# Reading a Tyrosine-Centred Surface: A Minibinder Tutorial

A tyrosine side chain stands out on an exposed strand, offering a broad aromatic face and one polar hydroxyl. Around it lie greasy strand residues, and beyond them lysines, an aspartate and flexible loops. Which side chains suit such a surface? The target is UDP-N-acetyl-D-galactosamine dehydrogenase from Flavobacteriales, possibly one domain of it, and the binder is a 76-residue minibinder. Every structure and binding effect here is computed, not measured; plausible as they may be, they remain predictions.

Target sequence: MIKNGISVNGATLLMLGITFKENCPDVRNTKIVDVIAALTDYGITVTIYDPLADTAAVKKEYNLVTLNTIPNAKFDAIVLGVAHADFLDLDFSIFKNSNSILYDVKGVLGNGVDGRL

Starting design: DDDDDDDERRRLLRRLIKQMKRLIRALRRGGGPSDRIKRLAMIIMAFIRVYLDGDDDDDEAERLLAAIEALLDDDD

Folding the sequences together gives this model.
Amino acid sequence: MIKNGISVNGATLLMLGITFKENCPDVRNTKIVDVIAALTDYGITVTIYDPLADTAAVKKEYNLVTLNTIPNAKFDAIVLGVAHADFLDLDFSIFKNSNSILYDVKGVLGNGVDGRL
Amino acid sequence: DDDDDDDERRRLLRRLIKQMKRLIRALRRGGGPSDRIKRLAMIIMAFIRVYLDGDDDDDEAERLLAAIEALLDDDD
């Protein structure tokens, strides 16, 4: 399935949020885990940042490492998977390189989403 | 609450489908997709596959997934 395009294999992605719903720590039944599994199957390396998630529960239930603090790295993609209030004031440019994409799944970011002024 | 989540899932899926249609058009136009377009397509594909949730018999979504997979696979 993965083509010999190049940067897809080994591409890095920051997933913002892993909880079931925004503004809560509950990670049971989160679909974000399934999305991460699909992305990993494509050869993408996923880093997870969620300031609210019960990271011990995530590790125990899903064998995934989740960061409660902002990572100091750049990523090829940044995905807002869960719309925690903590992310609404986040400066996404700190995670971007020259080719990074920012994908807002929930459509809740003001700038760069719908061109709202 | 479960009903509200299912309504949100359907609305999100509709948004994802619209975005995938635009990406398929872009992939068919070029002499080959850019790495950015490939990454975006794969991200949207992953979300569609998960939020479609196998139990939804949404023929349009299934056809779009097949189309994008073929376009990404044929790029060798």

The tyrosine is target Tyr103. In the starting model, binder helix 2 lies over it, with Leu40, Ile43 and Ile44 all touching it, while helix 1 adds Leu16 and Gln19. Helix 3 mostly stays away from the target. Each mutant below is compared with the baseline, meaning the best design so far, which at first is the starting design.

## Leu12Tyr and Leu72Trp

Leu12, on helix 1, packs against target Val105. Leu72, on helix 3, has no steady target contact. Both become large aromatics.

After Leu12Tyr and Leu72Trp, how well does this binder bind?

Prediction: probably less well than before. Tyr12 leaves Val105 and packs on target Leu117 instead, while Trp72 still finds no steady partner. Losing the greasy contact with Val105 may be part of the cost, but the two replacements are not separated. The baseline stays as it is.

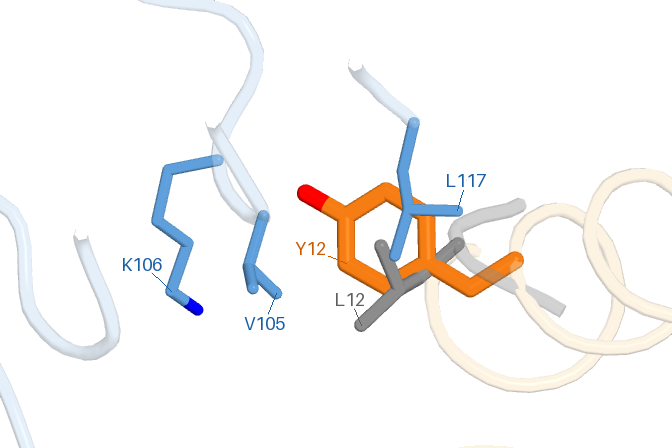
Leu12Tyr beside target residues Val105, Lys106 and Leu117, with the old side chain in gray, the new one in orange and the target's residues in blue. The close-ups each come from a single predicted structure, whose polar contacts are dashed; some don't hold up in repeat predictions, and the text doesn't count them.

## Glu8Asp, Asp53Thr and Glu69Asp

Glu8 on helix 1 forms a salt bridge with target Lys106, and Asp53, in the loop after helix 2, forms one with target Lys31. Glu69 on helix 3 has no steady contact.

How would this trio of replacements change the binder's engagement with the target?

Prediction: it leaves engagement about unchanged. Yet both salt bridges vanish, and Met42 also stops packing on target Val8. One inference is that these charge pairs contribute little overall, perhaps because water competes for them. The baseline is kept.

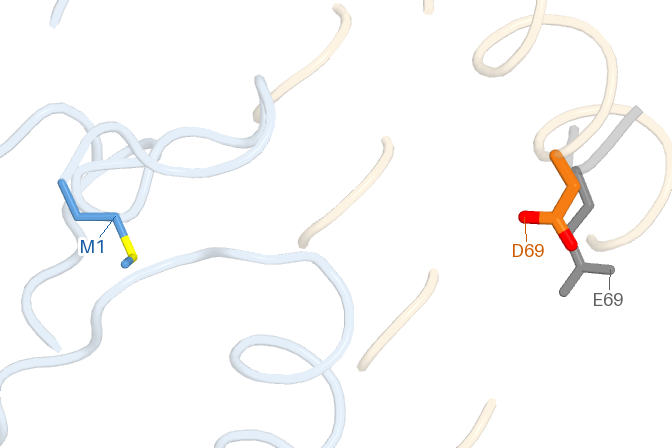
Glu69Asp on helix 3, drawn with target residue Met1.

## Leu12Glu, Leu71Tyr and Asp73Asn

Position 12 returns, this time with an acid replacing the leucine that packs on target Val105. Leu71 has no steady contact, and Asp73, in the loop near the binder's end, only grazes target Lys3.

Does this set confer improved recognition of the target?

Prediction: no, recognition worsens. This happens although Glu12 gains a salt bridge with target Lys106 and packs on target Leu117, which Arg15 and Leu16 now touch as well. Gln19 also picks up a hydrogen bond to the backbone of target Arg116. Tyr71 remains without a partner, and Asn73 makes only slight contacts. The added contacts do not explain the decline; the lost packing on Val105 is one candidate. The baseline does not change.

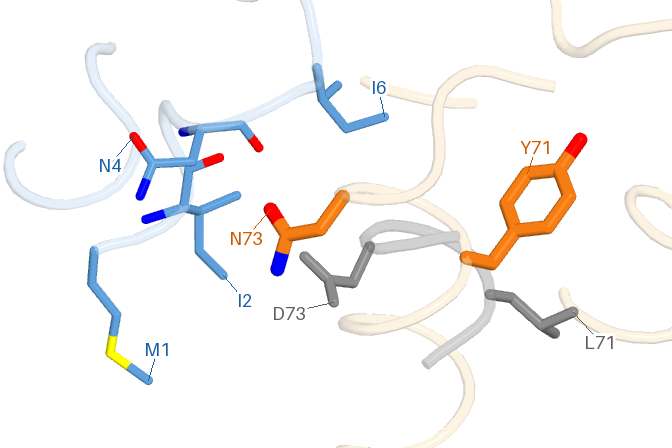
Asp73Asn and Leu71Tyr, with target residues Met1, Ile2, Asn4 and Ile6.

## Asp1Glu, Leu40Gln and Leu72Met

Leu40 sits mid-helix 2 and packs on target Ile101 and Tyr103. Asp1 and Leu72 make no steady contact.

Does this combination improve complementarity at the interface with the target?

Prediction: no, binding worsens. Gln40 makes only slight contact with target Ile101, Asp114 and Gly115, and neighbouring Arg36 loses its packing on target Asn99. Met72 does gain packing on target Ile6, and Met42 on target Ile44. A polar amide is probably a poor substitute for leucine against a greasy surface, though three replacements arrive together. The baseline holds.

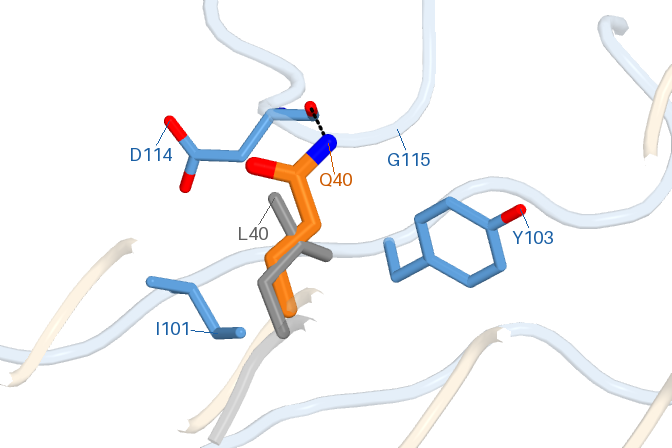
Leu40Gln facing target residues Ile101, Tyr103, Asp114 and Gly115.

## Asp5Phe, Glu8Asn and Asp75Arg

On helix 1, Asp5 forms a salt bridge with target Lys21 and Glu8 forms one with target Lys106. Asp75, near the binder's end, barely reaches target Lys3.

If this mutant were made, would it lose grip on the target?

Prediction: no, its grip stays about the same. Phe5 packs on target Phe20, an aromatic pairing that may offset the lost salt bridges. Asn8 and Arg75 make no steady contact. The baseline is retained.

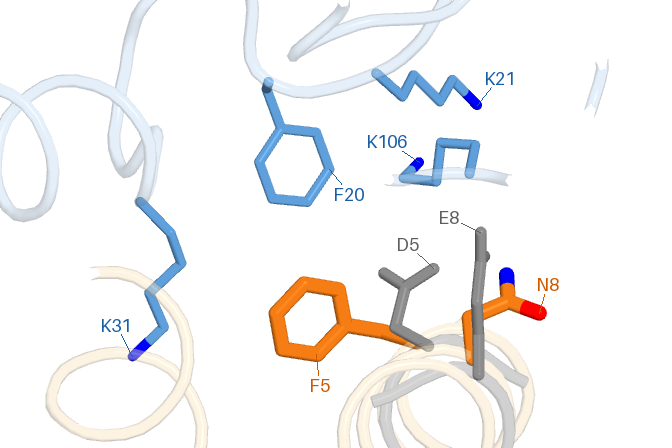
Asp5Phe and Glu8Asn near target residues Phe20, Lys21, Lys31 and Lys106.

## Ile43Val and Leu72Val

Ile43, on helix 2, packs on target Leu13, Val79 and Tyr103. Leu72 has no steady contact.

After Ile43Val and Leu72Val, how well does this binder bind?

Prediction: probably about as well as before. Val43 keeps Val79 and Tyr103 but gives up Leu13, while Val72 touches nothing steadily. Valine is slightly smaller than isoleucine and just as greasy, which likely explains the small effect. The baseline remains.

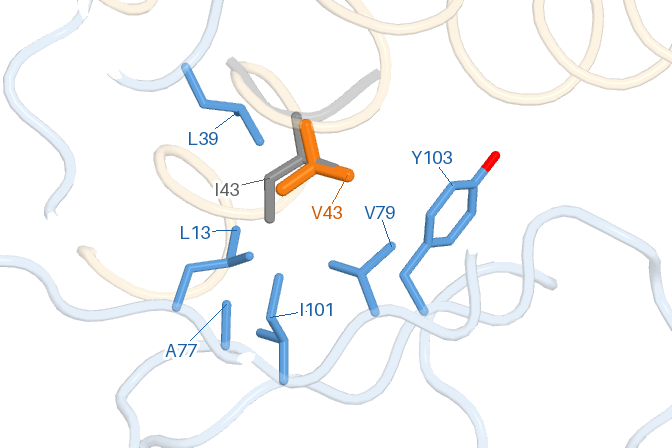
Ile43Val among target residues Leu13, Leu39, Ala77, Val79, Ile101 and Tyr103.

## Asp35Arg, Arg39Ile and Met42Ile

All three residues lie on helix 2. Asp35 has no steady contact. Arg39 packs on target Asp76 and hydrogen-bonds to the backbone of target Asn99. Met42 packs on target Val8 and Tyr42.

How would these replacements change the binder's engagement with the target?

Prediction: they strengthen engagement. Arg35 forms a salt bridge with target Asp76, packs on target Ala11 and hydrogen-bonds to the backbone of target Asn9. Ile39 packs on target Val8, Ala11, Asp76 and Ile101, and Ile42 reaches target Ile6, Val8, Tyr42 and Ile44. A plausible reading is that positive charge now meets Asp76 while greasy side chains cover greasy neighbours, but the credit is shared. This mutant becomes the baseline.

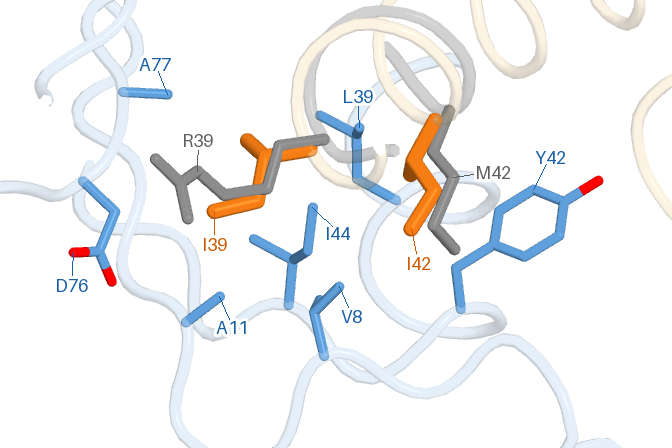
Arg39Ile and Met42Ile with target residues Val8, Ala11, Leu39, Tyr42, Ile44, Asp76 and Ala77.

## Leu12Arg, Arg15Lys and Asp53Lys

In the new baseline, Leu12 packs on target Leu117 rather than Val105. Arg15 packs there too and hydrogen-bonds to the backbone of Leu117. Asp53 no longer has a steady contact.

Does this set confer improved recognition of the target?

Prediction: yes, recognition improves. Arg12 still packs on Leu117 but sits close to target Lys106, a like charge. Lys15 keeps its packing and loses its hydrogen bond, and Lys53 touches nothing steadily. Elsewhere, Glu8 loses its salt bridge with Lys106, while Arg49 gains packing on target Tyr42. These contacts do not account for the gain. The mutant is carried forward as the baseline.

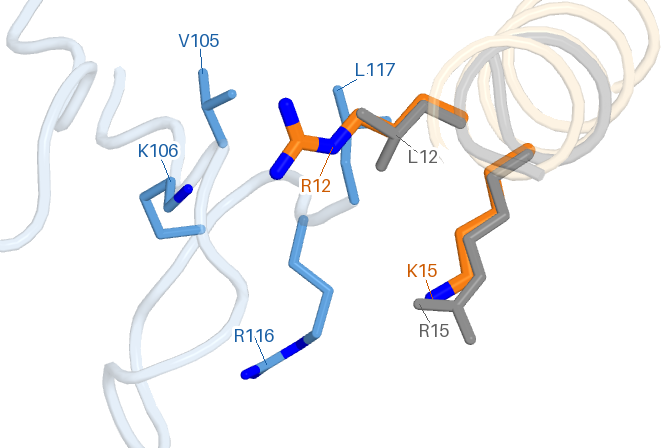
Leu12Arg and Arg15Lys beside target residues Val105, Lys106, Arg116 and Leu117.

## Arg35Lys, Ile43Trp and Ala46Phe

Arg35 now pairs with target Asp76, packs on target Ala11 and hydrogen-bonds to the backbone of target Val8 and Asn9. Ile43 packs on target Leu13, Val79 and Tyr103, and Ala46 on target Ala38 and Leu39.

Does this trio improve complementarity at the interface with the target?

Prediction: no, binding worsens by a large margin. Lys35 keeps only the salt bridge. Trp43 spreads over target Met15, Val35, Leu39, Val79, Tyr103 and Val105, and Phe46 adds target Tyr42, but Arg49 loses its hydrogen bond to that tyrosine. Two much larger side chains may crowd a closely packed region; which replacement does most harm is unclear. The baseline stands.

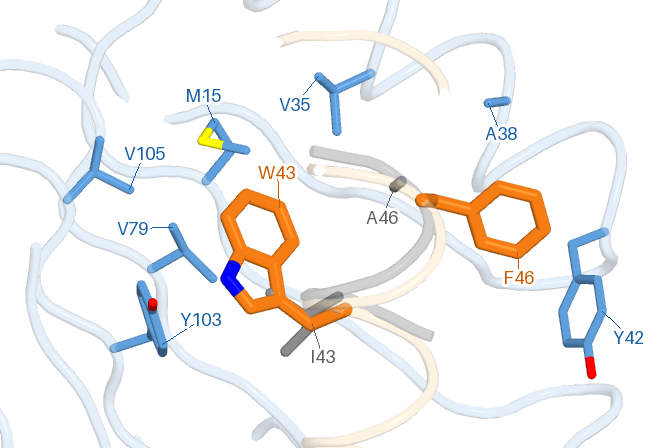
Ile43Trp and Ala46Phe against target residues Met15, Val35, Ala38, Tyr42, Val79, Tyr103 and Val105.

## Leu65Ile, Asp73Ile and Asp74Ala

Leu65 on helix 3 has no steady contact, and Asp73 packs on target Gly5. Asp74 joins Gly5 backbone to backbone, while its side chain hydrogen-bonds to the backbone of target Ser7 and packs on that residue.

If this mutant were made, would it lose grip on the target?

Prediction: no, its grip stays about the same. Ala74 loses all its steady contacts, whereas Ile73 packs on Gly5 and target Ile6, and Ile65 just grazes target Tyr42. The new greasy contact may compensate for the polar ones lost. The baseline is unchanged.

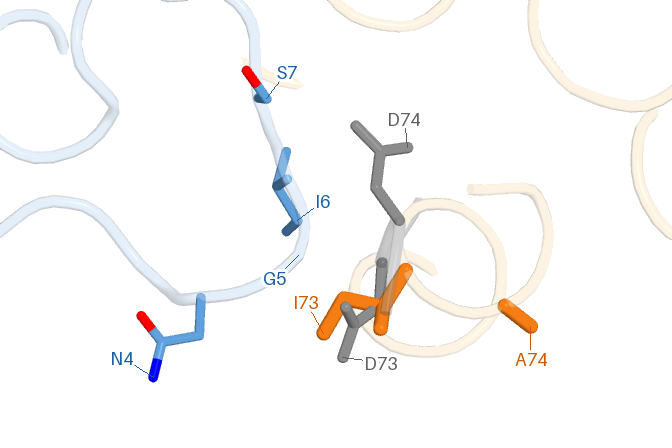
Asp73Ile and Asp74Ala near target residues Asn4, Gly5, Ile6 and Ser7.

## Phe47Tyr and Asp76Asn

Phe47, on helix 2, packs on target Val35, Val79 and Val105. The binder's own Asp76, its last residue, has no steady contact.

After Phe47Tyr and Asp76Asn, how well does this binder bind?

Prediction: probably better than before. Tyr47 packs on the same three valines, and Asn76 still touches nothing steadily. The contacts therefore do not explain the gain; they show only that tyrosine keeps the aromatic packing. This mutant is the new baseline.

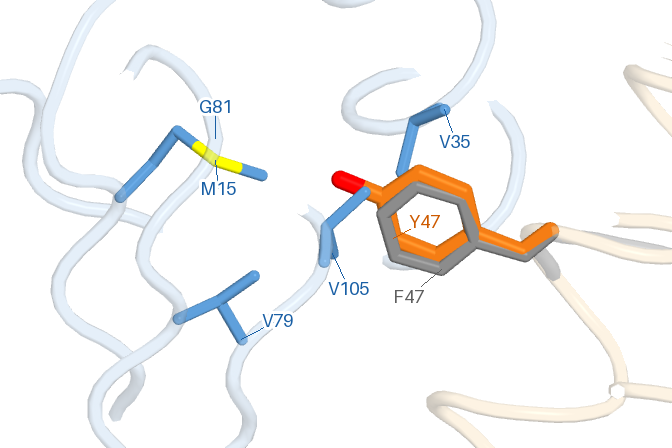
Phe47Tyr with target residues Met15, Val35, Val79, Gly81 and Val105.

## Glu8Ala, Asp59Glu and Leu65Ile

None of these three residues has a steady target contact in the current baseline. Glu8 is on helix 1, and the other two are on helix 3.

How would these replacements change the binder's engagement with the target?

Prediction: they leave engagement about unchanged. Ile65 brushes target Tyr42, Arg49 stops packing on that tyrosine, and Asp4 gains packing on target Phe20. Edits at positions outside the steady interface would be expected to matter little. The baseline continues.

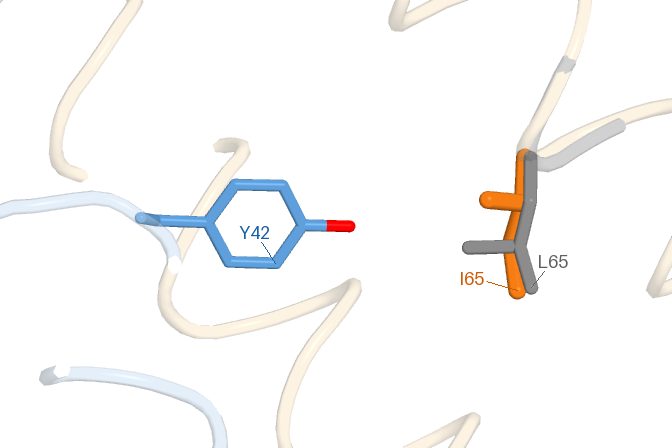
Leu65Ile beside target residue Tyr42.

## Asp6Glu, Leu40Phe and Asp73Val

Leu40 packs on target Ile101 and Tyr103, Asp73 packs on target Gly5, and Asp6 has no steady contact.

Does this set confer improved recognition of the target?

Prediction: no; recognition is about unaffected. Phe40 keeps both partners and adds target Asp114. Val73 makes only slight contacts, and Asp74 loses its hydrogen bond to the backbone of Ser7. Phenylalanine probably works at position 40 because it stays greasy. The baseline is not replaced.

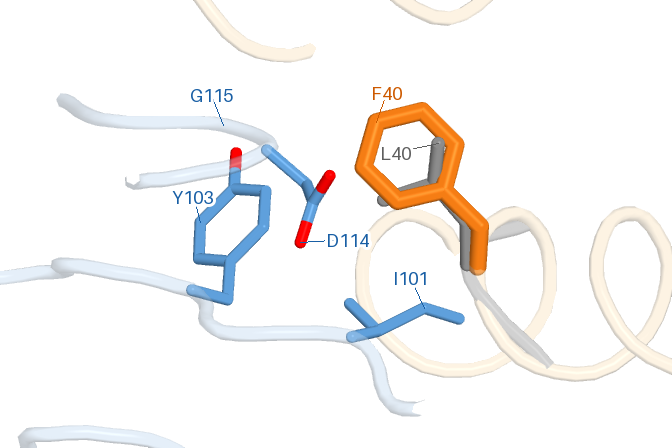
Leu40Phe facing target residues Ile101, Tyr103, Asp114 and Gly115.

## Ser34Thr and Tyr47Leu

Ser34, in the loop before helix 2, has no steady contact. Tyr47 packs on target Val35, Val79 and Val105.

Does this pair improve complementarity at the interface with the target?

Prediction: no, binding is about unchanged. Leu47 keeps Val35 and Val105 and exchanges Val79 for target Tyr103. Thr34 stays clear of the target. Leucine's greasy bulk seems an adequate stand-in for the aromatic ring. The baseline persists.

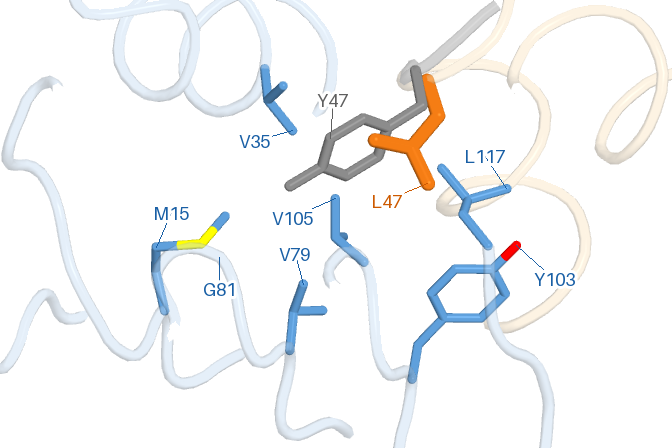
Tyr47Leu among target residues Met15, Val35, Val79, Gly81, Tyr103, Val105 and Leu117.

## Leu16Glu, Ile39Tyr and Ile42Leu

Leu16 on helix 1 packs on target Leu117. On helix 2, Ile39 packs on target Ala11 and Asp76, and Ile42 on target Tyr42 and Ile44.

If this mutant were made, would it lose grip on the target?

Prediction: yes, its grip would loosen greatly. Glu16 only skims target Tyr103, Arg116 and Leu117. Nearby, Lys15 loses its packing on Leu117, and Gln19 its hydrogen bond to Tyr103. Tyr39 and Leu42 actually gain partners, so the charge placed at a greasy contact is the likelier suspect, though not an isolated one. The baseline survives.

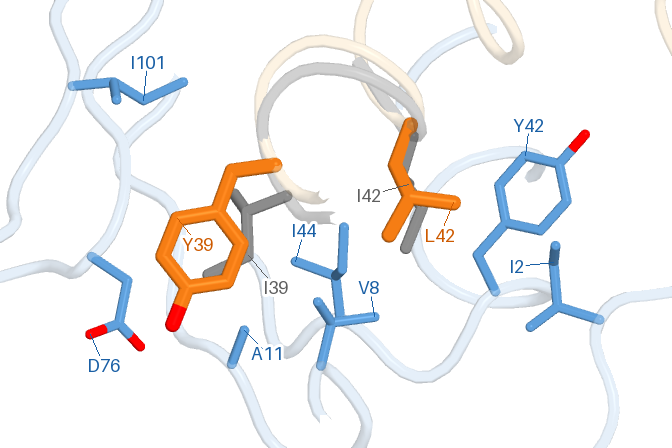
Ile42Leu and Ile39Tyr with target residues Ile2, Val8, Ala11, Tyr42, Ile44, Asp76 and Ile101.

## Gln19Leu, Arg35Tyr and Ile43Met

Gln19 hydrogen-bonds to target Tyr103 and to the backbone of target Arg116. Arg35 pairs with target Asp76, packs on target Ala11 and hydrogen-bonds to the backbone of target Val8. Ile43 packs on target Leu13, Val79 and Tyr103.

After these three replacements, how well does this binder bind?

Prediction: probably far less well than before. Leu19 packs on Tyr103 without the hydrogen bonds. Tyr35 packs on Val8 and Ala11 but loses the salt bridge, and Met43 loses Leu13. Lys38 also gives up its hydrogen bond to the backbone of target Ser7. The loss of polar partners at positions 19 and 35 may weigh most, but the trial cannot divide the blame. The baseline is unchanged.

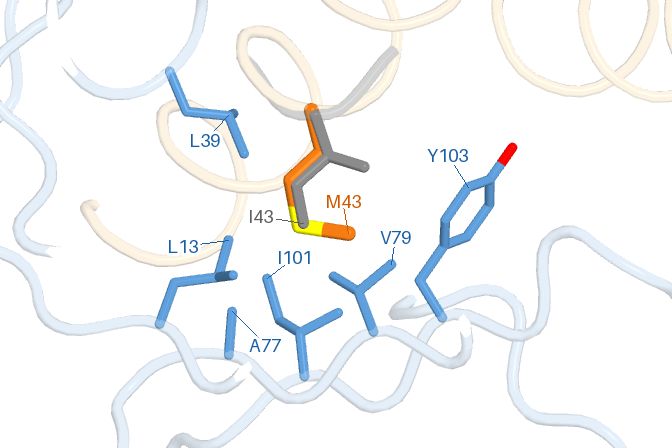
Ile43Met among target residues Leu13, Leu39, Ala77, Val79, Ile101 and Tyr103.

## The design that remains

The overall best is the mutant that introduced Phe47Tyr and Asp76Asn, built on the two earlier sets carried forward. It is predicted to bind far better than the starting design.

Final design: DDDDDDDERRRRLRKLIKQMKRLIRALRRGGGPSRRIKILAIIIMAYIRVYLKGDDDDDEAERLLAAIEALLDDDN

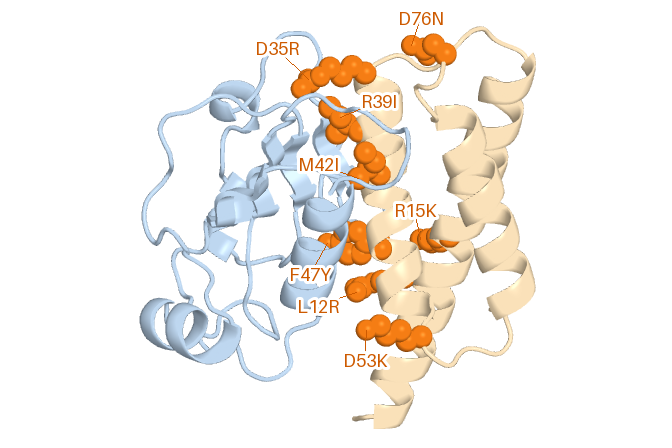
The whole final complex, with the target in pale blue, the binder in pale orange and the side chains that differ from the start as orange spheres.

## What this target wants from a binder

The predictions favor a greasy helix 2 laid across target Tyr103 and its neighbours. Position 40 accepts leucine or phenylalanine, while glutamine appears in a weaker mutant. Position 43 suits isoleucine or valine; tryptophan and methionine both occur in sets that fare far worse. Position 47 takes phenylalanine, tyrosine or leucine, all of which keep greasy contact. Alanine at 46 is the safe choice, since phenylalanine there is tried only in a badly weakened set.

At the edge of this patch, arginine at 35 suits target Asp76 and the nearby loop backbone. Lysine and tyrosine each lose part of that network, in sets that fall sharply. Isoleucine at 39 and 42 belongs to a successful set, though its separate value is unknown. On helix 1, the predictions favor keeping leucine at 16 and glutamine at 19, the latter for its hydrogen bonds to Tyr103 and the backbone of Arg116. Position 12 depends on context: tyrosine and glutamate accompany losses in the first baseline, and arginine accompanies a gain in a later one.

Position 8 tolerates several replacements, so its salt bridge with Lys106 looks dispensable. The loop at 73 and 74 also seems forgiving. What to avoid, then, is charge or lost greasy contact at the centre, excess bulk where helix 2 packs closely, and trading away the polar partners at 19 and 35. A longer list of contacts is not by itself a sign of a better binder.